# Side-chain changes in a nanobody against anaphase-promoting complex subunit 10

The target is anaphase-promoting complex subunit 10 from an unclassified Coemansia.

Target sequence: MACSNLPDISSRGHWSASSSKHGYPPTKLIDSNPETFWQSDGQQPHHLSVQFNTRQSIHAIALYLDYEKDESYTPCKLLVFTGTNSRDMQLIRESDITSEPQGWIQLSLSDDLTALQAHFVRIELPLNFENGRDVRVRLAKILGPPPSREIFRNEHILPFTSAEFYTYDSFR

Starting nanobody, numbered sequentially along the chain: QLQLVESGGGLVQAGGSMRLSCAASRNSNTVYVGWHRQAPGKQRELVAKILLRYPSYADSVKGRFTISRDNTKNTVYLQMNSLKVEDTAVYYCAASFGSSEWEYWGQGTQVTVSS

Backbone model:
């Protein structure tokens, strides 16, 4: 699967995890190498967090997963929280990964035309395929909204459209 | 500021059941709530934790204990079935907003399982 052309704002934030196995820190999530991964080594549930110094406009998150290689380390449920910090956050989206993922999966956090505003994002990974205990994620991105174009005199607005593939689940 | 109050402990015969309650002093957006226990002479151990509605359990209690959450009452429950003498301990409720460390603790409630 291909990740959308949305702006990648991942490097603006400080990434952390609930736990990390030695040699598999959360820095692997933003190294652009799908052969490396972050791996948990603590008690379930596992999570990733991104803290920004300033408020960000956020449209989606994306994870790079590889069920063929990672098997029971592959998450099958996502919970996304946003807010100001870990002590002031709320659940925004809950989604199942029902297909065995092989590449990027993307989850939109905005349900209208405006981006969600937040300083903090948490991705909780409470369940894995095959009832696995520890989790691997190979890459992750925080994605901003598409840029807009301004109109100057007699010029046209040239909408750009990206083909986006969403994993989307609203089981509640 | 957040206060946690455990209730429901007491004496029970082996094979019996008991439900513990952990009431929060106010409506709070705690993300994690957990039950710990400490037997005499032993280290305190986490026995159950709940993230929203997603529970997890220590191996020693899996299948016998059930943790659940009622947000309308700001209360988390621990249903304990098929109790064993080895389950005798002081049970503590704890909460965390999202760090890996438990930030708030109750005072504990005694559970005694007699043979």
């Amino acid at each position: 699967m291909a990740c959308s052309n949305l702006p990648d704002i991942s490097s603006r934030g400080h990434w952390s995890a609930s736990s990390s196995k030695h040699g598999y820190p959360p820095t692997k999530l933003i190294d652009s190498n799908p052969e490396t991964f972050w791996q948990s080594d603590g008690q379930q549930p596992h999570h990733l967090s991104v803290q920004f110094n300033t408020r960000q406009s956020i449209h989606a998150i994306a994870l790079y997963l590889d069920y063929e290689k990672d098997e029971s380390y592959t998450p099958c449920k996502l919970l996304v929280f946003t807010g100001t910090n870990s002590r002031d956050m709320q659940l925004i989206r809950e989604s199942d990964i029902t297909s065995e993922p092989q590449g990027w999966i993307q989850l939109s956090l905005s349900d209208d035309l405006t981006a969600l505003q937040a300083h903090f994002v948490r991705i909780e990974l409470p369940l894995n395929f095959e009832n696995g205990r520890d989790v691997r994620v190979r890459l992750a991105k925080i994605l901003g909204p598409p840029p807009s174009r301004e109109i100057f005199r007699n010029e046209h607005i040239l909408p750009f459209t990206s083909a986006e593939f969403y994993t989307y689940d609203s089981f509640r | 500021q957040l206060q946690l109050v455990e209730s429901g402990g007491g004496l029970v015969q082996a094979g019996g059941s008991m439900r513990l309650s952990c009431a929060a002093s106010r409506n709070s957006n705690t993300v994690y709530v957990g039950w710990h226990r400490q037997a005499p002479g032993k280290q305190r151990e986490l026995v159950a934790k709940i993230l929203l509605r997603y529970p997890s359990y220590a191996d020693s209690v899996k299948g016998r204990f059930t943790i659940s959450r009622d947000n309308t009452k700001n209360t988390v429950y621990l249903q304990m079935n098929s109790l064993k003498v080895e389950d005798t301990a002081v049970y503590y409720c704890a909460a965390s907003f999202g760090s890996s460390e438990w930030e708030y603790w109750g005072q504990g409630t005694q559970v005694t399982v007699s043979s």

Every structure described here, and every gain or loss in binding, is a computational estimate rather than a measurement.

## 1. Positions 52 and 54

Changing the binder's CDR2 loop with Leu52→Ile and Tyr54→Val is predicted to destabilize the complex severely. In the parent sequence, Tyr54 lies against target Lys77, Leu79, Pro126 and Leu127 and hydrogen-bonds to Glu94, while binder Leu52 only grazes the surface. The variant cannot be placed reliably, plausibly because valine has neither the reach nor the hydroxyl of tyrosine.

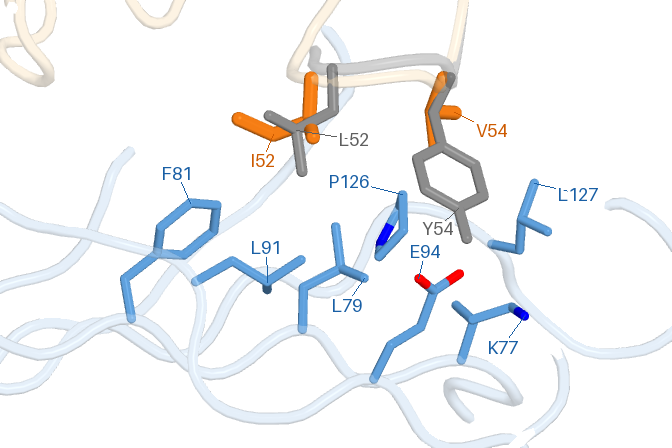
Tyr54→Val and Leu52→Ile are overlaid on the parent pose, with old side chains gray, new ones orange, and target residues, including Leu79 and Glu94, blue. Dashes in these pictures mark polar contacts in a single prediction; the text counts only contacts that most of the models share.

## 2. Positions 32 and 51

Predicted binding is sharply reduced by Tyr32→Val in CDR1 and Leu51→Arg in CDR2. Both original residues rest on target Pro45 and Glu124, with the tyrosine hydrogen-bonding to Glu124 and the leucine also reaching target Leu79. No dependable pose emerges. Losing the ring or putting a charge beside nonpolar residues could each be responsible.

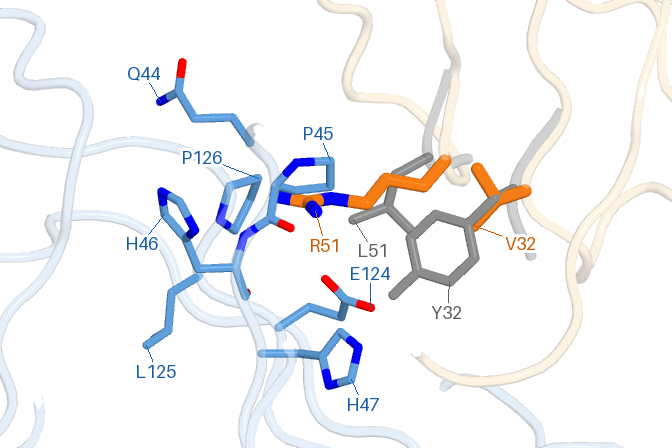
Leu51→Arg and Tyr32→Val are overlaid on the parent pose near target Pro45 and Glu124.

## 3. Positions 56 and 100

The variant with Ser56→Asn in CDR2 and Ser100→Asp in CDR3 outperforms the start in silico and becomes the parent sequence. Asn56 settles against target Gln44, which the shorter serine only skims, while Asp100 just brushes target Ser18. Binder Leu52 and Tyr54 gain packing on target Leu79 and Glu94, respectively, although binder Leu46 loses its hold on target Gln43. A snugger CDR2 may explain the gain.

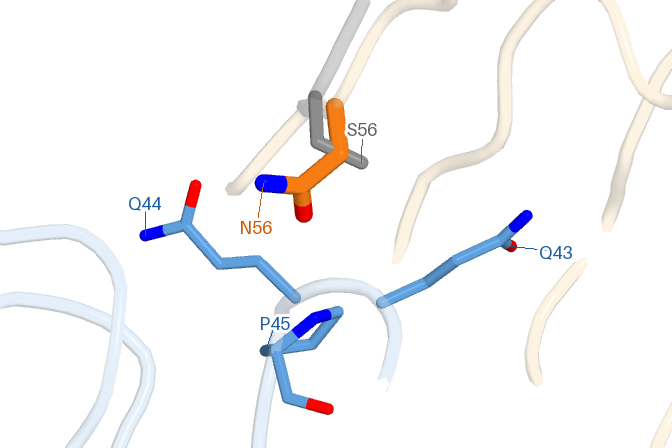
Ser56→Asn is shown beside target Gln43, Gln44 and Pro45.

## 4. Positions 29, 56 and 97

Together, Asn29→Asp, Asn56→Ser and Phe97→Asn are disfavored by the calculation. Binder Phe97 leans on target Arg87 and hydrogen-bonds through its backbone to target Arg122. Asparagine keeps neither contact, which is a likely cost. Ser56 still meets target Gln44 and bonds to its backbone, while position 29 makes no lasting contact in either form.

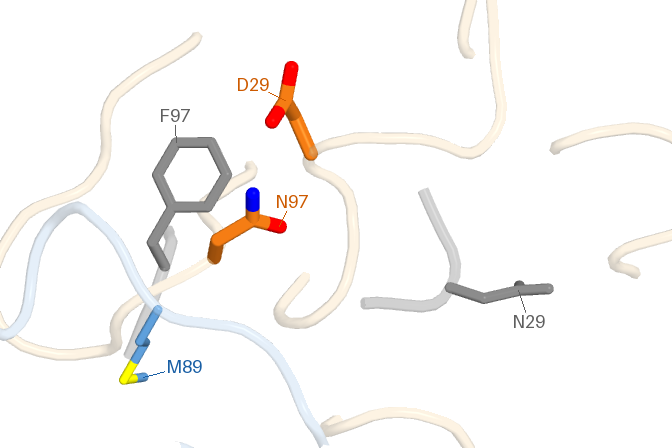
Phe97→Asn and Asn29→Asp appear with target Met89, the parent overlaid on the new pose.

## 5. Positions 32 and 54

With Tyr32→Arg and Tyr54→Asn, predicted binding is greatly reduced, and the pose becomes uncertain. The changes remove the ring on target Pro45 and the ring on the patch around target Leu79, along with the hydroxyls that can bond to nearby glutamates. This pairing cannot show which tyrosine matters more.

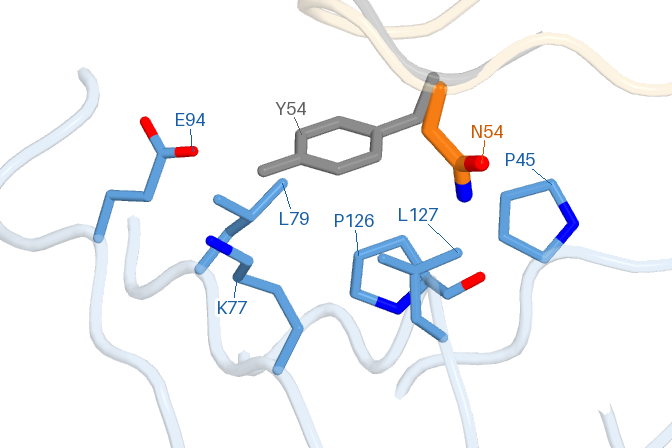
Tyr54→Asn is overlaid on the parent pose among target Lys77, Leu79 and Glu94.

## 6. Positions 56, 97 and 101

Combining Asn56→Val, Phe97→Asn and Glu101→Gly gives a variant that underperforms badly in silico, with no trustworthy pose. In the parent sequence, Asn56 sits against target Gln44 and Phe97 against target Arg87, so separate parts of the interface are altered at once. Binder Glu101 has no stable contact, though glycine there might loosen CDR3.

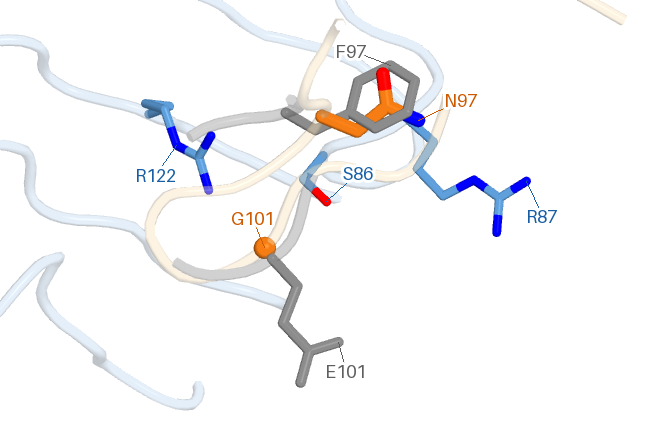
Phe97→Asn and Glu101→Gly are overlaid on the parent pose with target Ser86, Arg87 and Arg122.

## 7. Positions 54 and 97

The calculation strongly disfavors Tyr54→Glu with Phe97→Asp and finds no convincing placement. Acids might seem suited to target Lys77 and Arg87, which the original rings contact. However, lysine and arginine also offer broad surfaces for packing, which small, strongly hydrated carboxylates probably cover poorly.

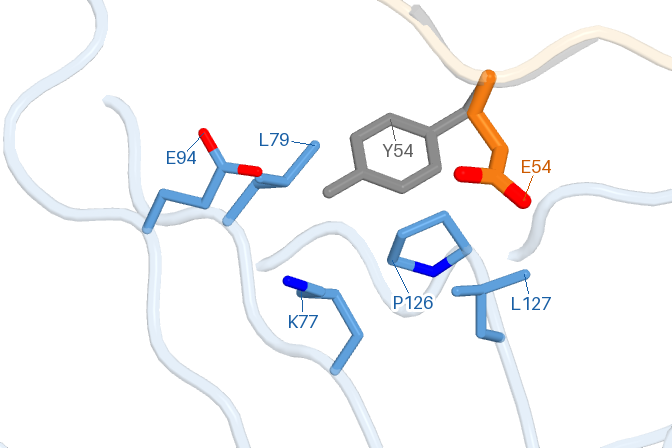
Tyr54→Glu is overlaid on the parent pose near target Lys77, Leu79 and Glu94.

## 8. Positions 98 and 99

Gly98→Ala and Ser99→Met, both in CDR3, are predicted to destabilize the complex greatly. The original residues touch the target only lightly, around its His47. Met99 adds packing on target Pro45 and binder Glu101 gains a salt bridge to target Arg87, but the backbone of binder Phe97 loses its bond to target Arg122. The larger side chains may distort the loop enough to outweigh the new contacts.

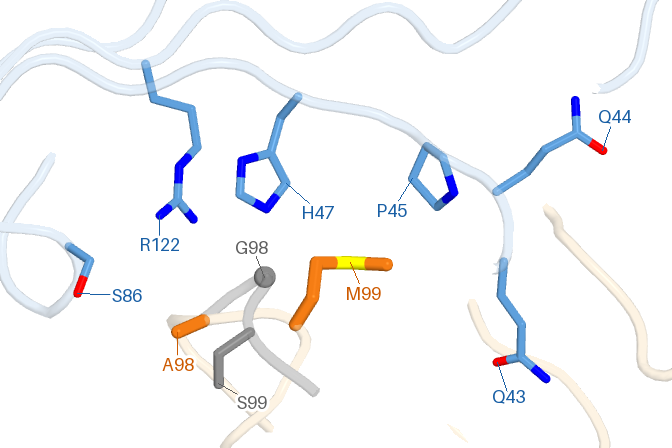
Ser99→Met and Gly98→Ala are shown with target Pro45, His47, Ser86 and Arg122.

## 9. Positions 54 and 103

Predicted binding is much reduced by Tyr54→Phe with Glu103→Ala, and the binder's placement is unreliable. Phenylalanine keeps the ring but lacks the hydroxyl for hydrogen bonding to target Lys77 and Glu94. Alanine cannot form the salt bridge that Glu103 makes with target Arg87. The result suggests that polar contacts matter at one or both sites.

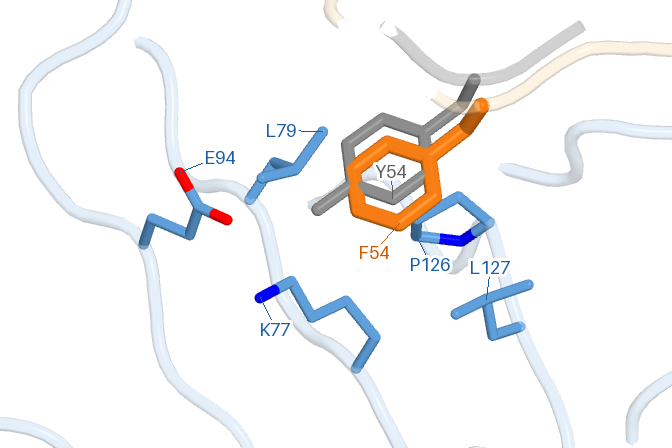
Tyr54→Phe is shown among target Lys77, Leu79 and Glu94.

## 10. Positions 28 and 56

Pairing Ser28→Val with Asn56→Val is heavily disfavored by the calculation, leaving no clear pose. Binder Ser28 has no persistent contact, so suspicion falls on the branched, nonpolar valine replacing Asn56 beside target Gln44. An effect on the shape of CDR1 remains possible.

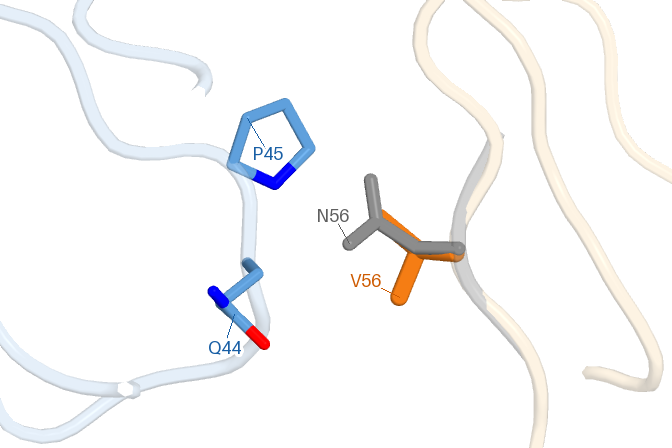
Asn56→Val is overlaid on the parent pose beside target Gln44 and Pro45.

## 11. Positions 56 and 97

The variant carrying Asn56→Trp and Phe97→Asp underperforms in silico by a wide margin. Trp56 spans target Gln43 as well as Gln44. Asp97 keeps the contacts with target Arg87 and Arg122 and adds a hydrogen bond to target Ser86. These contacts do not explain the loss.

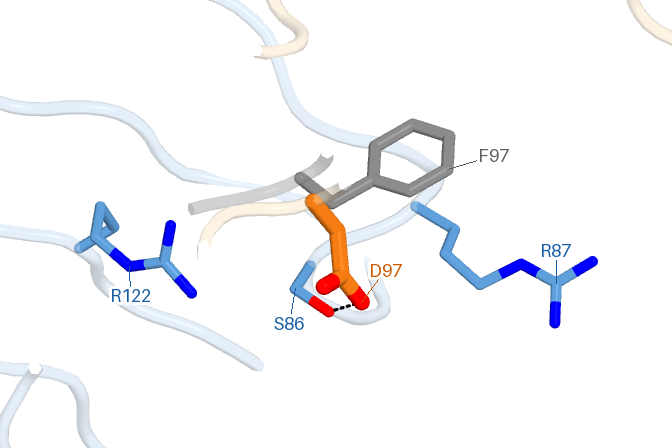
Phe97→Asp is shown with target Ser86, Arg87 and Arg122.

## 12. Positions 54 and 103

Tyr54→Trp and Glu103→Lys are predicted to destabilize the complex substantially, and no reliable pose results. Tryptophan is bulkier than tyrosine and unlikely to reproduce its bonds to target Lys77 and Glu94. Lysine replaces the salt-bridge partner of target Arg87 with a potentially repulsive charge.

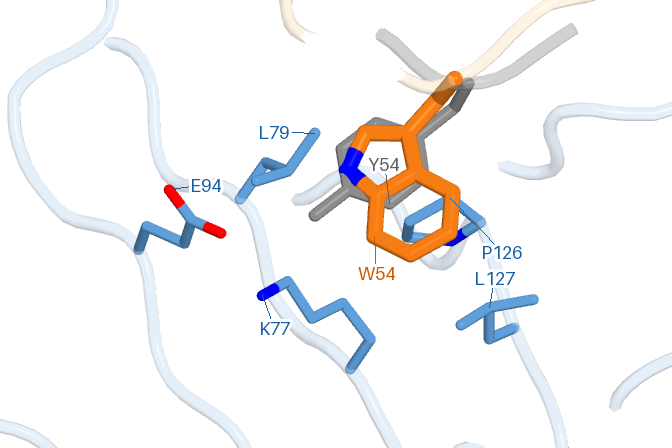
Tyr54→Trp is shown among target Lys77, Glu94, Pro126 and Leu127.

## 13. Positions 32 and 49

With Tyr32→Arg and Lys49→Leu, predicted binding is improved, and this variant becomes the parent sequence. Arg32 gives up the tyrosine's contacts with target Pro45 and Glu124. Leu49, in CDR2, loses the lysine's bond to the backbone of target Gln44 but stays against Pro45, whose nonpolar ring may suit it better.

The pose also shifts: binder Val31 gains packing on target Phe81, and binder Leu51 on target Pro45 and Leu79, while binder Phe97 releases target Arg87 and Arg122. Neither change can be credited alone, but the tolerance of Arg32 here points to Tyr54→Asn as the likelier problem in variant 5.

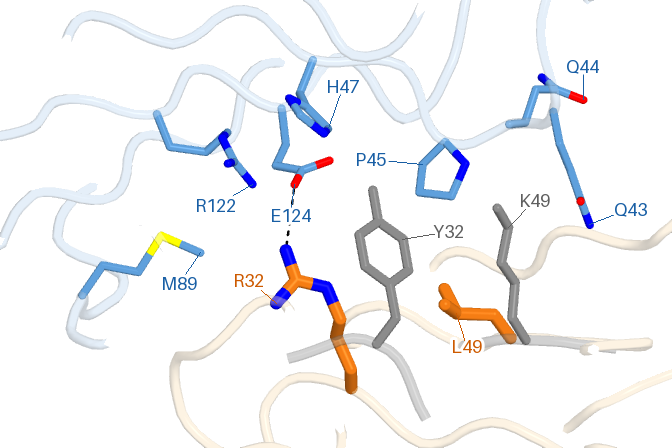
Tyr32→Arg and Lys49→Leu are shown with target Gln44, Pro45 and Glu124.

## 14. Positions 53, 56 and 100

The calculation disfavors the combination of Arg53→Lys, Asn56→Ser and Asp100→Gly. In the parent sequence, Arg53 forms a salt bridge with target Glu94, and Asp100 now forms one with target Arg122. Both disappear, which probably explains the decline, even though lysine keeps the positive charge. Gly100 retains a backbone bond to target Ser86, while Ser56 stays on target Gln44 but leaves Pro45.

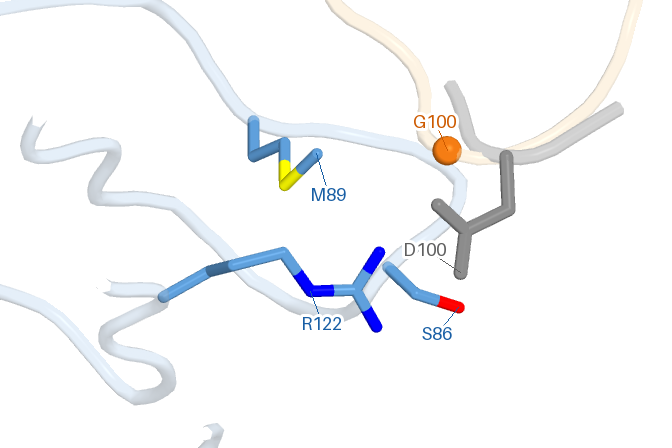
Asp100→Gly is shown with target Ser86, Met89 and Arg122.

## 15. Positions 32, 33 and 104

Arg32→Tyr, Val33→Met and Tyr104→Gln are together predicted to stabilize the complex, and all are kept. Unlike the arginine, the restored Tyr32 engages the target, hydrogen-bonding to its Arg122 and Glu124. Binder Phe97 returns to target Arg87, and binder Val31 adds packing on target Met89. Positions 33 and 104 make no lasting contact before or after, so the tyrosine is the likeliest contributor, though the others could act indirectly.

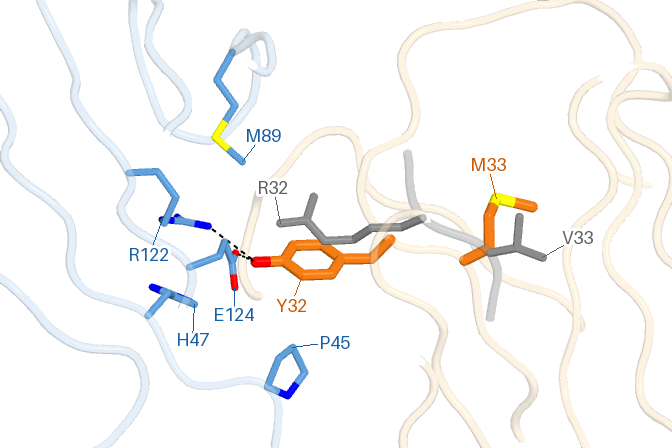
Arg32→Tyr and Val33→Met are shown with target Met89, Arg122 and Glu124.

## What the predictions favor for this target

Variant 15 is the best overall and far outperforms the start in silico. It carries Val33→Met, Lys49→Leu, Ser56→Asn, Ser100→Asp and Tyr104→Gln, and its interface is modelled with confidence.

Final sequence: QLQLVESGGGLVQAGGSMRLSCAASRNSNTVYMGWHRQAPGKQRELVALILLRYPNYADSVKGRFTISRDNTKNTVYLQMNSLKVEDTAVYYCAASFGSDEWEQWGQGTQVTVSS

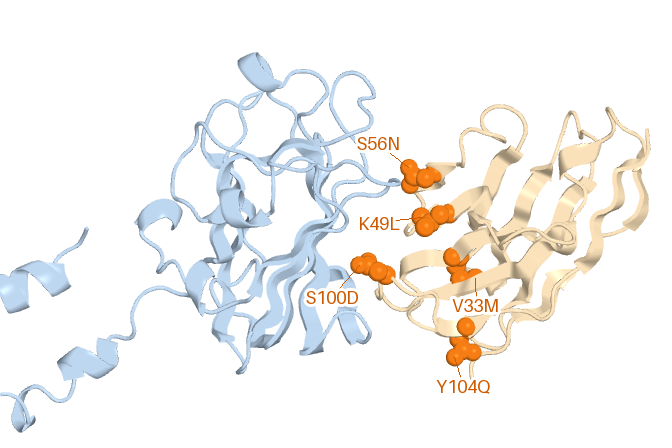
The final complex is shown with the target pale blue, the binder pale orange, and side chains that differ from the start as orange spheres.

In CDR2, the predictions favor tyrosine at 54, with its ring on target Leu79, Pro126 and Leu127 and hydrogen bonds to target Lys77 and Glu94. Every variant replacing it fares far worse, though always alongside another change. Binder leucines 49, 51 and 52 cover a nonpolar surface formed by target Pro45, Leu79, Phe81 and Leu91. Arginine at 53 pairs with target Glu94, and asparagine at 56 fits against target Gln44.

In CDR1, the favored design puts nonpolar Val31 on target Phe81 and Met89, and uses Tyr32 to bond with target Arg122 and Glu124. In CDR3, aromatic Phe97 and acidic Glu103 hold target Arg87. Small residues at 98 and 99 make backbone bonds with target Ser86, and binder Asp100 bonds to target His47.

The calculations disfavor variants with valine or tryptophan at 56, small polar residues at 97, added bulk at 98 and 99, or no acid at 103. Even conservative changes, such as Tyr54→Phe or Arg53→Lys, deserve caution where the original side chain makes a specific polar contact.